The target is a DUF5666 domain-containing protein from Pseudomonadota.

Target sequence: MKTTIVTAIAAFSLGSALAFAHHGGSMYPRDREVVLEDAVVVEFMFVNPHARLRFTWVDEAGLEAEWEGELSGSNELVRSRIYPDLVAAGDRITVKGYPHDSVPRNMRLISITFPDGREVPLP

Starting minibinder: QLEELYERASPADQRFVDREYRQYLRIYERYARRGQPERFKRAFYRLNDEFLEELFRRPRRDGRSRRILLEILYYFILFMYYLYDYYFGQ

Predicted starting complex, target first:
Amino acid sequence: MKTTIVTAIAAFSLGSALAFAHHGGSMYPRDREVVLEDAVVVEFMFVNPHARLRFTWVDEAGLEAEWEGELSGSNELVRSRIYPDLVAAGDRITVKGYPHDSVPRNMRLISITFPDGREVPLP
Amino acid sequence: QLEELYERASPADQRFVDREYRQYLRIYERYARRGQPERFKRAFYRLNDEFLEELFRRPRRDGRSRRILLEILYYFILFMYYLYDYYFGQ
């Protein structure tokens, strides 16, 4: 068992990009990137085939509303060394991404920036 | 790489990894060898989500131990993608 596991993984240096994830670019046009500063995390749902981040954000009119960001699934997130403890409820973050073309307050997330300025790209 | 990670894990974590590895092999035997790509994909997604749930459900697991297991999961994911491509790729 141990030898089989190590041998199989060691031989896997030629990993091809797998087409598990299907690009939904038509739902999130990439020409309208937005940056939402001081969002407050509600819940990080870390699952396949798409993880989701619920957060609140206060707009320029002072109106607070809940948003939902779509991420890659947990498999793809782990491949980028992104884990369920990236954020916790109550965390203040800046989110960047592409708004959904028809569903309000929904977006595809492409990065999260923490208060100390550390930006984490999302696959 | 994977051998080094496994050797650094505690005996309890090694037993957990061994159990999970057997489940990945079962998915391979049931679905990859029998040409069932959709069932393979769903089972793979489910098993990985369950691995993560177990890893983060346990109270007071220290950060180093969890990171070792996450790195092991990374290699399991790469291995399962390789199997999918081998059996169901063009």
């Amino acid at each position: 068992m141990k030898t089989t596991i190590v041998t199989a993984i060691a031989a896997f240096s030629l990993g091809s990009a797998l087409a598990f994830a299907h690009h939904g670019g038509s739902m999130y046009p990439r020409d309208r990137e937005v940056v939402l500063e001081d969002a407050v995390v509600v819940e990080f749902m870390f699952v396949n085939p798409h993880a989701r981040l619920r957060f609140t954000w206060v707009d320029e009119a002072g109106l607070e509303a809940e948003w939902e960001g779509e991420l890659s699934g947990s498999n793809e997130l782990v491949r980028s060394r992104i884990y369920p403890d990236l954020v916790a409820a109550g965390d203040r973050i800046t989110v960047k991404g592409y708004p959904h073309d028809s569903v309000p307050r929904n977006m595809r997330l492409i990065s999260i920036t923490f208060p100390d300025g550390r930006e984490v790209p999302l696959p | 790489q994977l051998e080094e990670l496994y050797e650094r894990a505690s005996p309890a974590d090694q037993r957990f990894v061994d159990r999970e590895y057997r489940q990945y092999l079962r998915i391979y035997e049931r679905y990859a060898r029998r040409g069932q790509p959709e069932r393979f994909k769903r089972a793979f997604y489910r098993l990985n989500d369950e691995f993560l749930e177990e890893l983060f459900r346990r109270p007071r697991r220290d950060g180093r131990s969890r990171r070792i297991l996450l790195e092991i999961l990374y290699y399991f994911i790469l291995f399962m993608y390789y199997l999918y491509d081998y059996y169901f790729g063009q």

All structures and binding effects here are computed rather than measured, and could be mistaken.

## Round 1: I77F

Q: Binder Ile77, in helix 4, packs against target Asn75, Val78 and Arg79. Is predicted binding diminished in the I77F variant?

A: Yes, greatly. No reliable bound arrangement emerges, perhaps because the ring is too bulky in these surroundings. The starting design remains the template for further mutations.

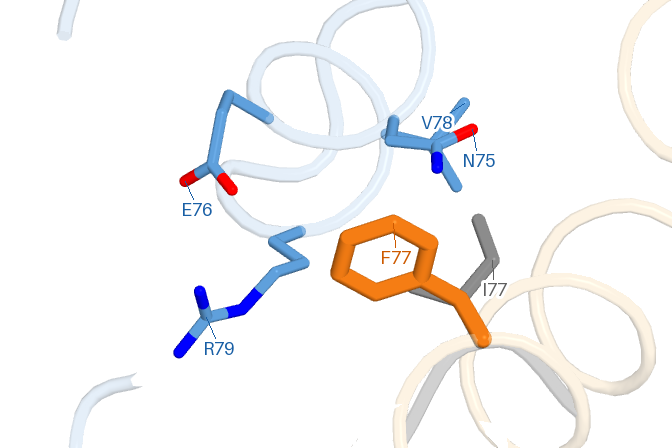
I77F overlaid on the earlier pose near target Asn75, Glu76, Val78 and Arg79, with the old side chain gray, the new orange and the target blue. Only one of the repeated predictions is pictured each time, with dashes for its possible hydrogen bonds; the text follows the consensus of the predictions, so the two can differ.

## Round 2: L70Y

Q: Binder Leu70, in helix 4, rests on target Tyr83. Evaluate L70Y: better binder, worse binder, or equivalent?

A: Better, by prediction. Tyr70 keeps that contact and also reaches target Pro84 and Asp85. Its broad ring probably covers this loop well enough to outweigh some packing lost from binder helix 3. L70Y enters the template.

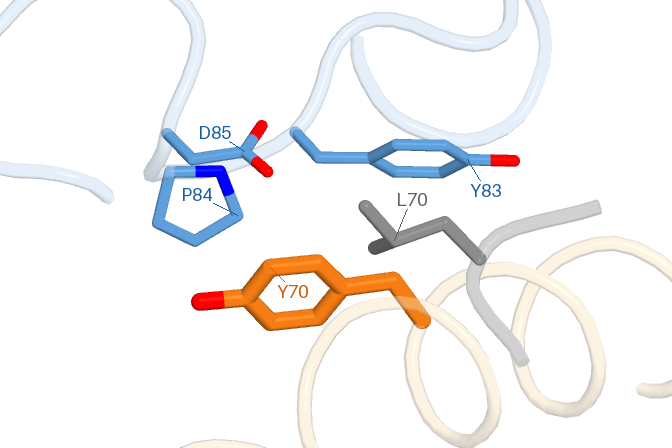
L70Y beside target Tyr83, Pro84 and Asp85.

## Round 3: L73F

Q: Binder Leu73, in helix 4, touches target Val78. What's the verdict on L73F?

A: Unfavourable, with far weaker predicted binding. The complex cannot be modelled with confidence, suggesting that greasiness alone is insufficient and shape matters here. Leu73 stays.

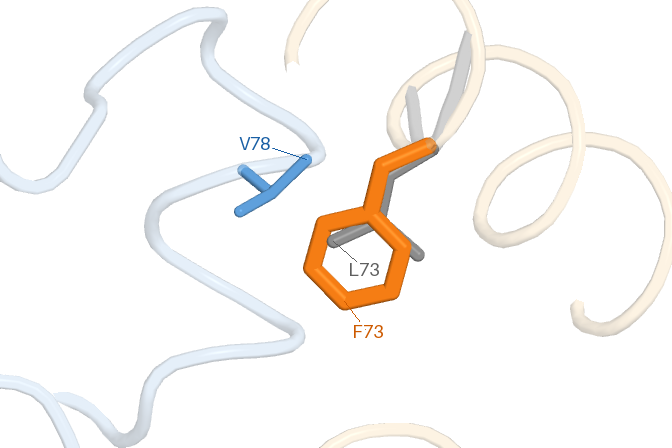
L73F overlaid on the earlier pose beside target Val78.

## Round 4: K41R/Y45F/E71D

Q: Binder Lys41 touches target Phe20, and binder Glu71 touches target Tyr83. Binder Tyr45 packs on target Asn48 and Asn75, with a backbone hydrogen bond to the former. Does K41R/Y45F/E71D diminish predicted binding?

A: Yes. Arg41 finds no steady partner, and Phe45 keeps only target Asn75. Asp71 makes a salt bridge to target Arg81 and a hydrogen bond to target Tyr83, but these apparently cannot offset the losses. No single mutation can be blamed, and none is kept.

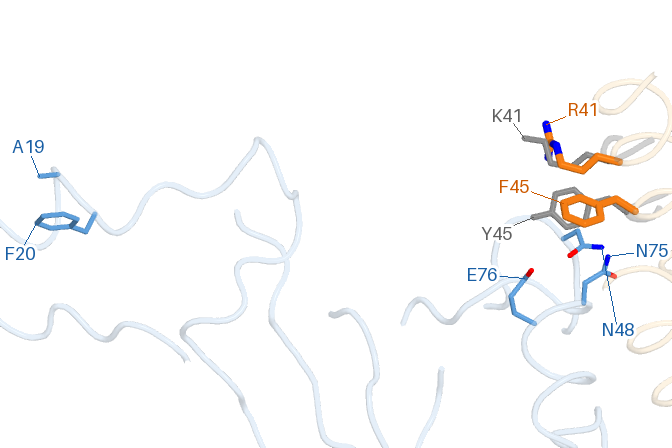
Y45F and K41R near target Phe20, Asn48 and Asn75.

## Round 5: L73V

Q: Binder Leu73 still lies against target Val78. Is L73V better, worse, or equivalent?

A: Much worse in the prediction, with no trustworthy placement of the binder. Since smaller valine and larger phenylalanine both fare badly, leucine's size and shape seem important. The template keeps it.

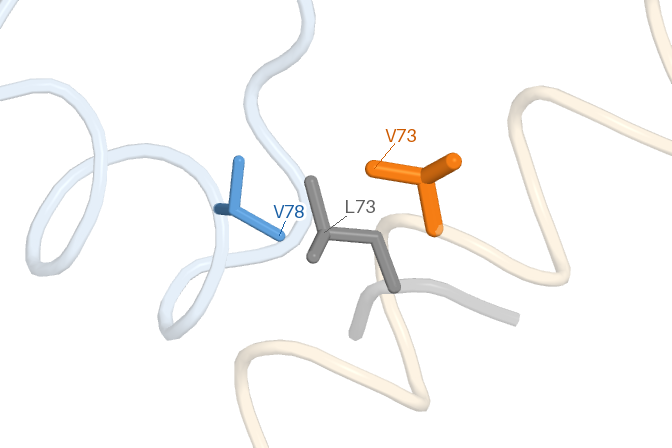
L73V superimposed on the earlier pose beside target Val78.

## Round 6: Y81D

Q: Binder Tyr81, in helix 4, packs against target Leu18, Phe20 and Arg79 and hydrogen-bonds to target Glu76. What's the verdict on Y81D?

A: Favourable: predicted binding improves. The binder shifts, and Asp81 forms a salt bridge with target Arg79. Pairing with that positive charge appears to be worth more than the ring's contacts. Y81D is carried forward.

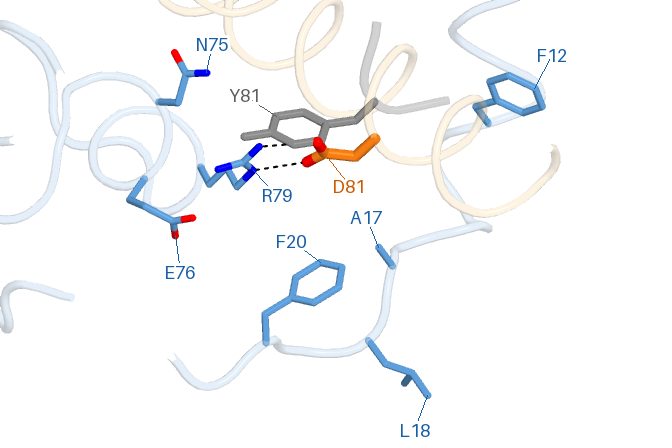
Y81D near target Leu18, Phe20, Glu76 and Arg79.

## Round 7: Q1L/E3Q/Y74E

Q: Binder Gln1 has no steady partner, binder Glu3 touches target Val6, and binder Tyr74 lies across target Val78, Arg79 and Arg81. Is computed binding diminished in Q1L/E3Q/Y74E?

A: Yes, severely, and the binder's position becomes uncertain. Losing the tyrosine's packing is a plausible cause, even though glutamate complements arginine's charge, but the mutations are not separated. All are dropped.

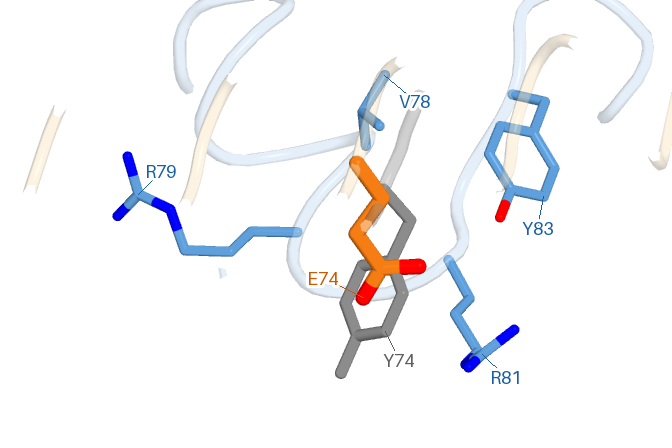
Y74E near target Val78, Arg79, Arg81 and Tyr83.

## Round 8: Y21V/R67F

Q: Binder Tyr21, in helix 2, touches target Ile5. Binder Arg67 packs on target Tyr83 and forms a salt bridge with target Asp85. How does Y21V/R67F compare with the template?

A: It is predicted to bind far worse, and no dependable complex appears. Phenylalanine cannot make the salt bridge, and valine has less reach than tyrosine; either could matter. The template stands.

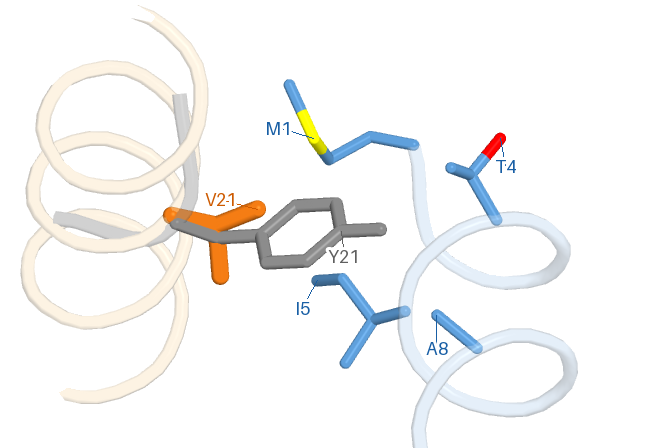
Y21V near target Met1, Thr4, Ile5 and Ala8.

## Round 9: Y74A

Q: Binder Tyr74, in helix 4, spans target Val78, Arg79 and Arg81. What's the verdict on Y74A?

A: Strongly unfavourable for predicted binding. Ala74 touches only target Arg81, and the binder loses hydrogen bonds to target Ser74, Arg81 and Tyr83. The ring probably both covers the surface and steadies surrounding contacts, so Tyr74 stays.

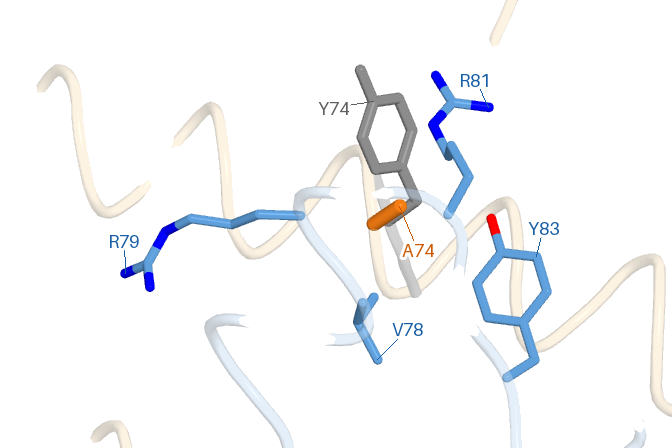
Y74A beside target Val78, Arg79, Arg81 and Tyr83.

## Round 10: Y45D/N48G

Q: In helix 3, binder Tyr45 and Asn48 both pack against target Asn75, and binder Asn48 also hydrogen-bonds to it. Does Y45D/N48G diminish predicted binding?

A: No; it enhances it. In a shifted pose, Asp45 hydrogen-bonds to target Asn75 and makes a backbone hydrogen bond with target Asn48, while Gly48 only grazes them. Binder Asp49 regains a bond to the backbone of target Asn48. Smaller side chains may let the helix settle against these polar residues. The pair shares the credit and joins the template.

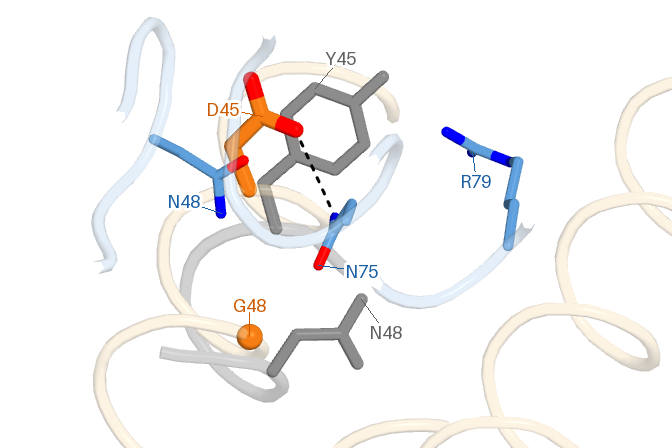
Y45D/N48G near target Asn48, Asn75 and Arg79.

## Round 11: Y70H/E71R/D81E

Q: Binder Tyr70 covers target Tyr83, Pro84 and Asp85. Binder Glu71 pairs with target Arg81 and hydrogen-bonds to target Tyr83, while binder Asp81 pairs with target Arg79. Evaluate Y70H/E71R/D81E: better, worse, or equivalent?

A: Far worse, as modelled, with no convincing bound position. Arg71 would put like charges together at target Arg81, though the other mutations may contribute. None is adopted.

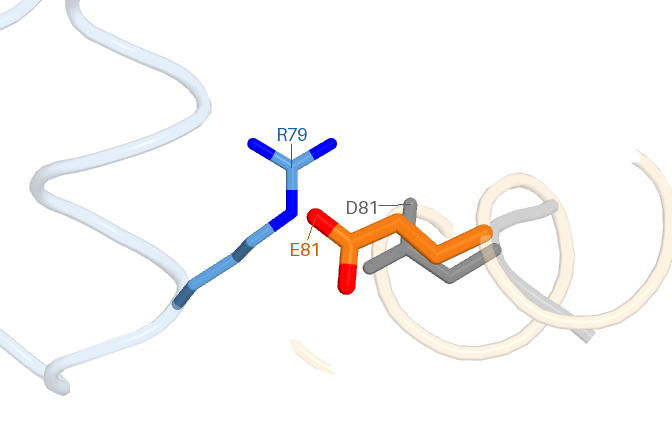
D81E overlaid on the earlier pose beside target Arg79.

## Round 12: I77F

Q: In the current template, binder Ile77 packs on target Asn75, Val78 and Arg79. What's the verdict on I77F here?

A: Unfavourable, with much weaker predicted binding. Phe77 touches the same residues, but the binder sits differently. The contacts do not explain the drop; the ring may fit poorly among its present neighbours. The template is unchanged.

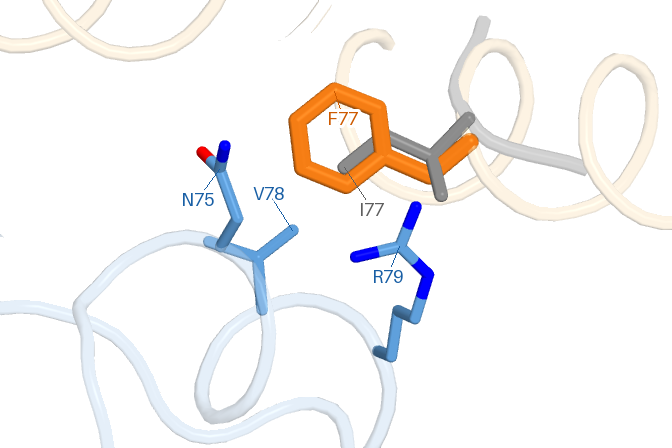
I77F near target Asn75, Val78 and Arg79, with the old binder laid onto the new pose.

## Round 13: I77F/D85Y

Q: Binder Ile77 contacts target Asn75, Val78 and Arg79, while binder Asp85 has no lasting partner. Is predicted binding diminished in I77F/D85Y?

A: Yes, sharply. Phe77 keeps those contacts and Tyr85 adds none. The pose shifts, and binder Asp49 loses its bond to the backbone of target Asn48. I77F alone already does poorly on this template, so it is the likelier cause. Neither is kept.

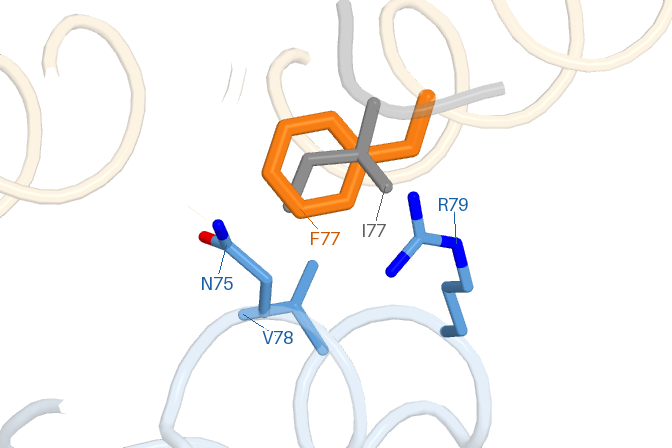
I77F beside target Asn75, Val78 and Arg79.

## Round 14: Y70T

Q: Binder Tyr70 lies over target Tyr83, Pro84 and Asp85. Is Y70T a better, worse, or equivalent binder?

A: A much worse one, by prediction. The binder moves, and Thr70 reaches only target Tyr83. As the comparison with leucine also suggests, this loop seems to reward a broad ring. Tyr70 remains.

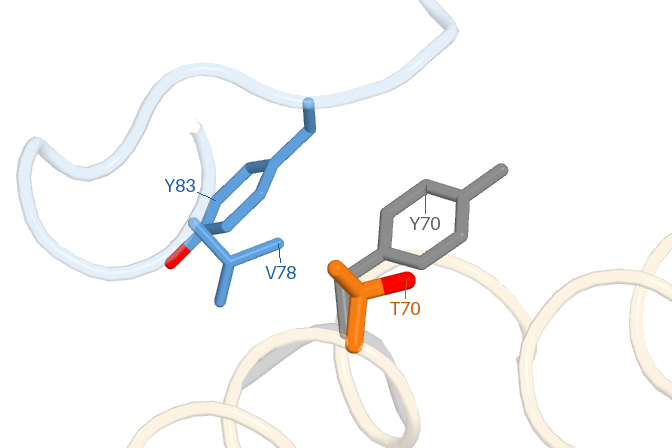
Y70T near target Val78 and Tyr83, with the old binder laid onto the new pose.

## Round 15: D49E

Q: Binder Asp49, in helix 3, hydrogen-bonds to target Ser74 and to both the side chain and backbone of target Asn48. What's the verdict on D49E?

A: Unfavourable: predicted binding weakens. Glu49 keeps a bond to target Asn48 but loses those to its backbone and to Ser74. Binder Asp45 also lets go of target Asn48. The charge is unchanged, so the extra length probably disturbs the fit. D49E is set aside.

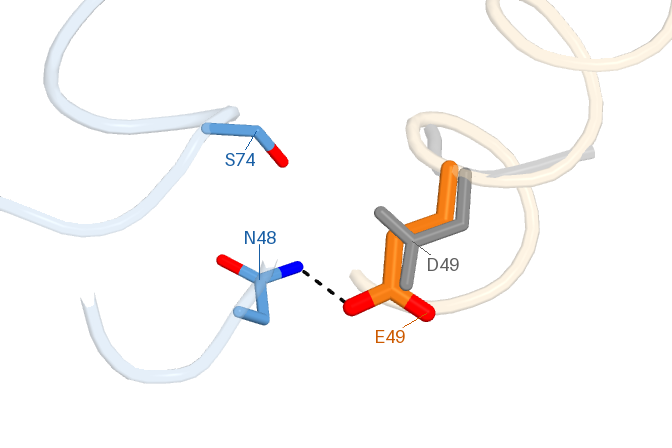
D49E near target Asn48 and Ser74, with the old binder laid onto the new pose.

## Round 16: D49T/L52I/D85Y

Q: Binder Asp49 bonds to target Asn48 and Ser74, binder Leu52 packs on target Phe46, and binder Asp85 has no steady contact. Does D49T/L52I/D85Y diminish computed binding?

A: Yes. In a shifted pose, Thr49 retains only a hydrogen bond to target Asn48, Ile52 still touches target Phe46, and Tyr85 finds no partner. Bonds lost without replacement may explain the decline, but no mutation is isolated. The template stands.

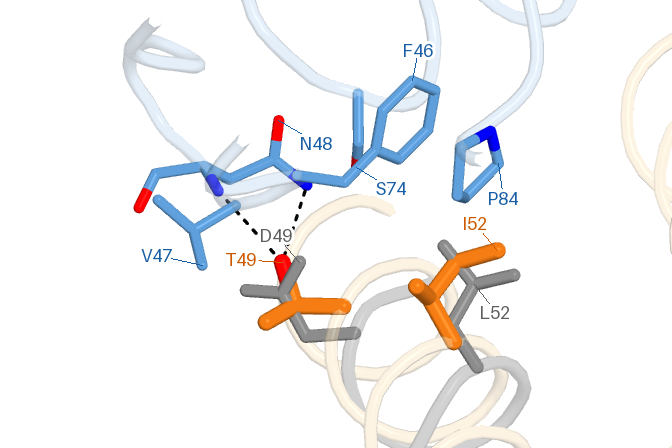
D49T and L52I near target Phe46, Asn48, Ser74 and Pro84.

## Round 17: F44V/D49T/I77F

Q: Binder Phe44 only brushes target Asn75 and Arg79. Binder Asp49 bonds to target Asn48 and Ser74, and binder Ile77 packs on target Asn75, Val78 and Arg79. Evaluate F44V/D49T/I77F: better, worse, or equivalent?

A: Better, the prediction says. The pose shifts, with Thr49 hydrogen-bonding to target Asn48 and Asn75, Phe77 keeping isoleucine's partners, and Val44 just skimming target Arg79. Binder Asp45 trades its earlier contacts for a salt bridge to target Arg79 and a backbone hydrogen bond with target Asn75.

Shrinking binder residue 44 may make room for the ring at 77, which fares poorly whenever Phe44 is present, though no variant isolates that effect. All three mutations enter the template.

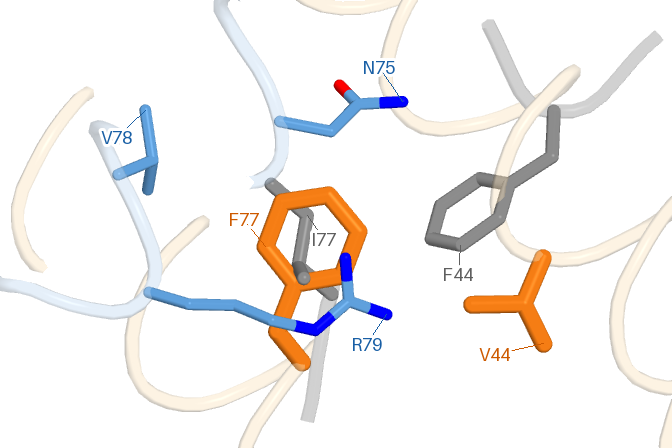
I77F and F44V near target Asn75, Val78 and Arg79.

## Round 18: D85Y

Q: Binder Asp85, late in helix 4, makes no steady target contact. What's the verdict on D85Y?

A: Neutral: predicted binding is about the same. Despite a shift in pose, Tyr85 also stays unengaged, which probably explains the indifference. The template keeps Asp85.

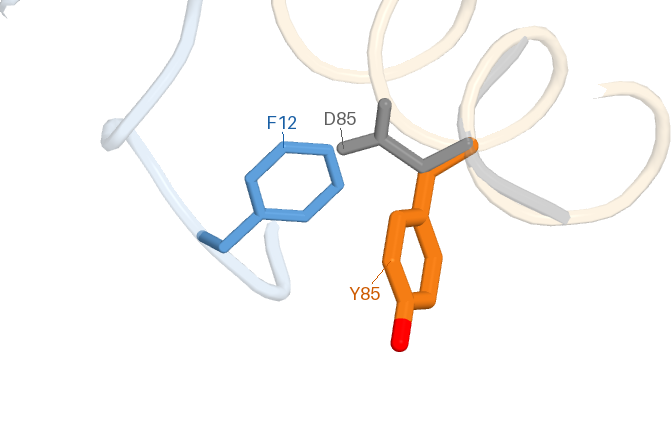
D85Y near target Phe12, with the old binder laid onto the new pose.

## What the target wants

The best design comes from round 17 and carries F44V/Y45D/N48G/D49T/L70Y/I77F/Y81D. It has a confidently modelled interface and is predicted to bind far better than the start.

Final sequence: QLEELYERASPADQRFVDREYRQYLRIYERYARRGQPERFKRAVDRLGTEFLEELFRRPRRDGRSRRILYEILYYFFLFMDYLYDYYFGQ

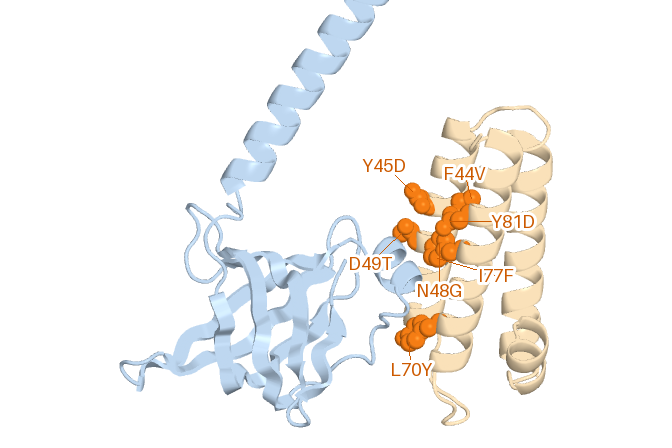
The final complex, with the target pale blue, the binder pale orange and side chains that differ from the start as orange spheres.

The predictions favor close packing from binder helix 4: tyrosine at 70 over target Tyr83 and Pro84, leucine at 73 against target Val78, and tyrosine at 74 across target Val78, Arg79 and Arg81. Binder Leu52 and Phe56 add packing on target Phe46.

They also favor complementary charges, with binder Asp45 and Asp81 meeting target Arg79, binder Glu71 meeting target Arg81, and binder Arg67 meeting target Asp85. Of these, only Asp81 is tested alone. Near target Asn48 and Asn75, short polar side chains at binder 45 and 49 do well, alongside glycine at 48.

The predictions argue against shrinking binder Tyr70 or Tyr74, resizing Leu73, or lengthening residue 49 to glutamate. Phenylalanine at binder 77 is favored only in company with Val44 and Thr49, so these three are best treated as a set.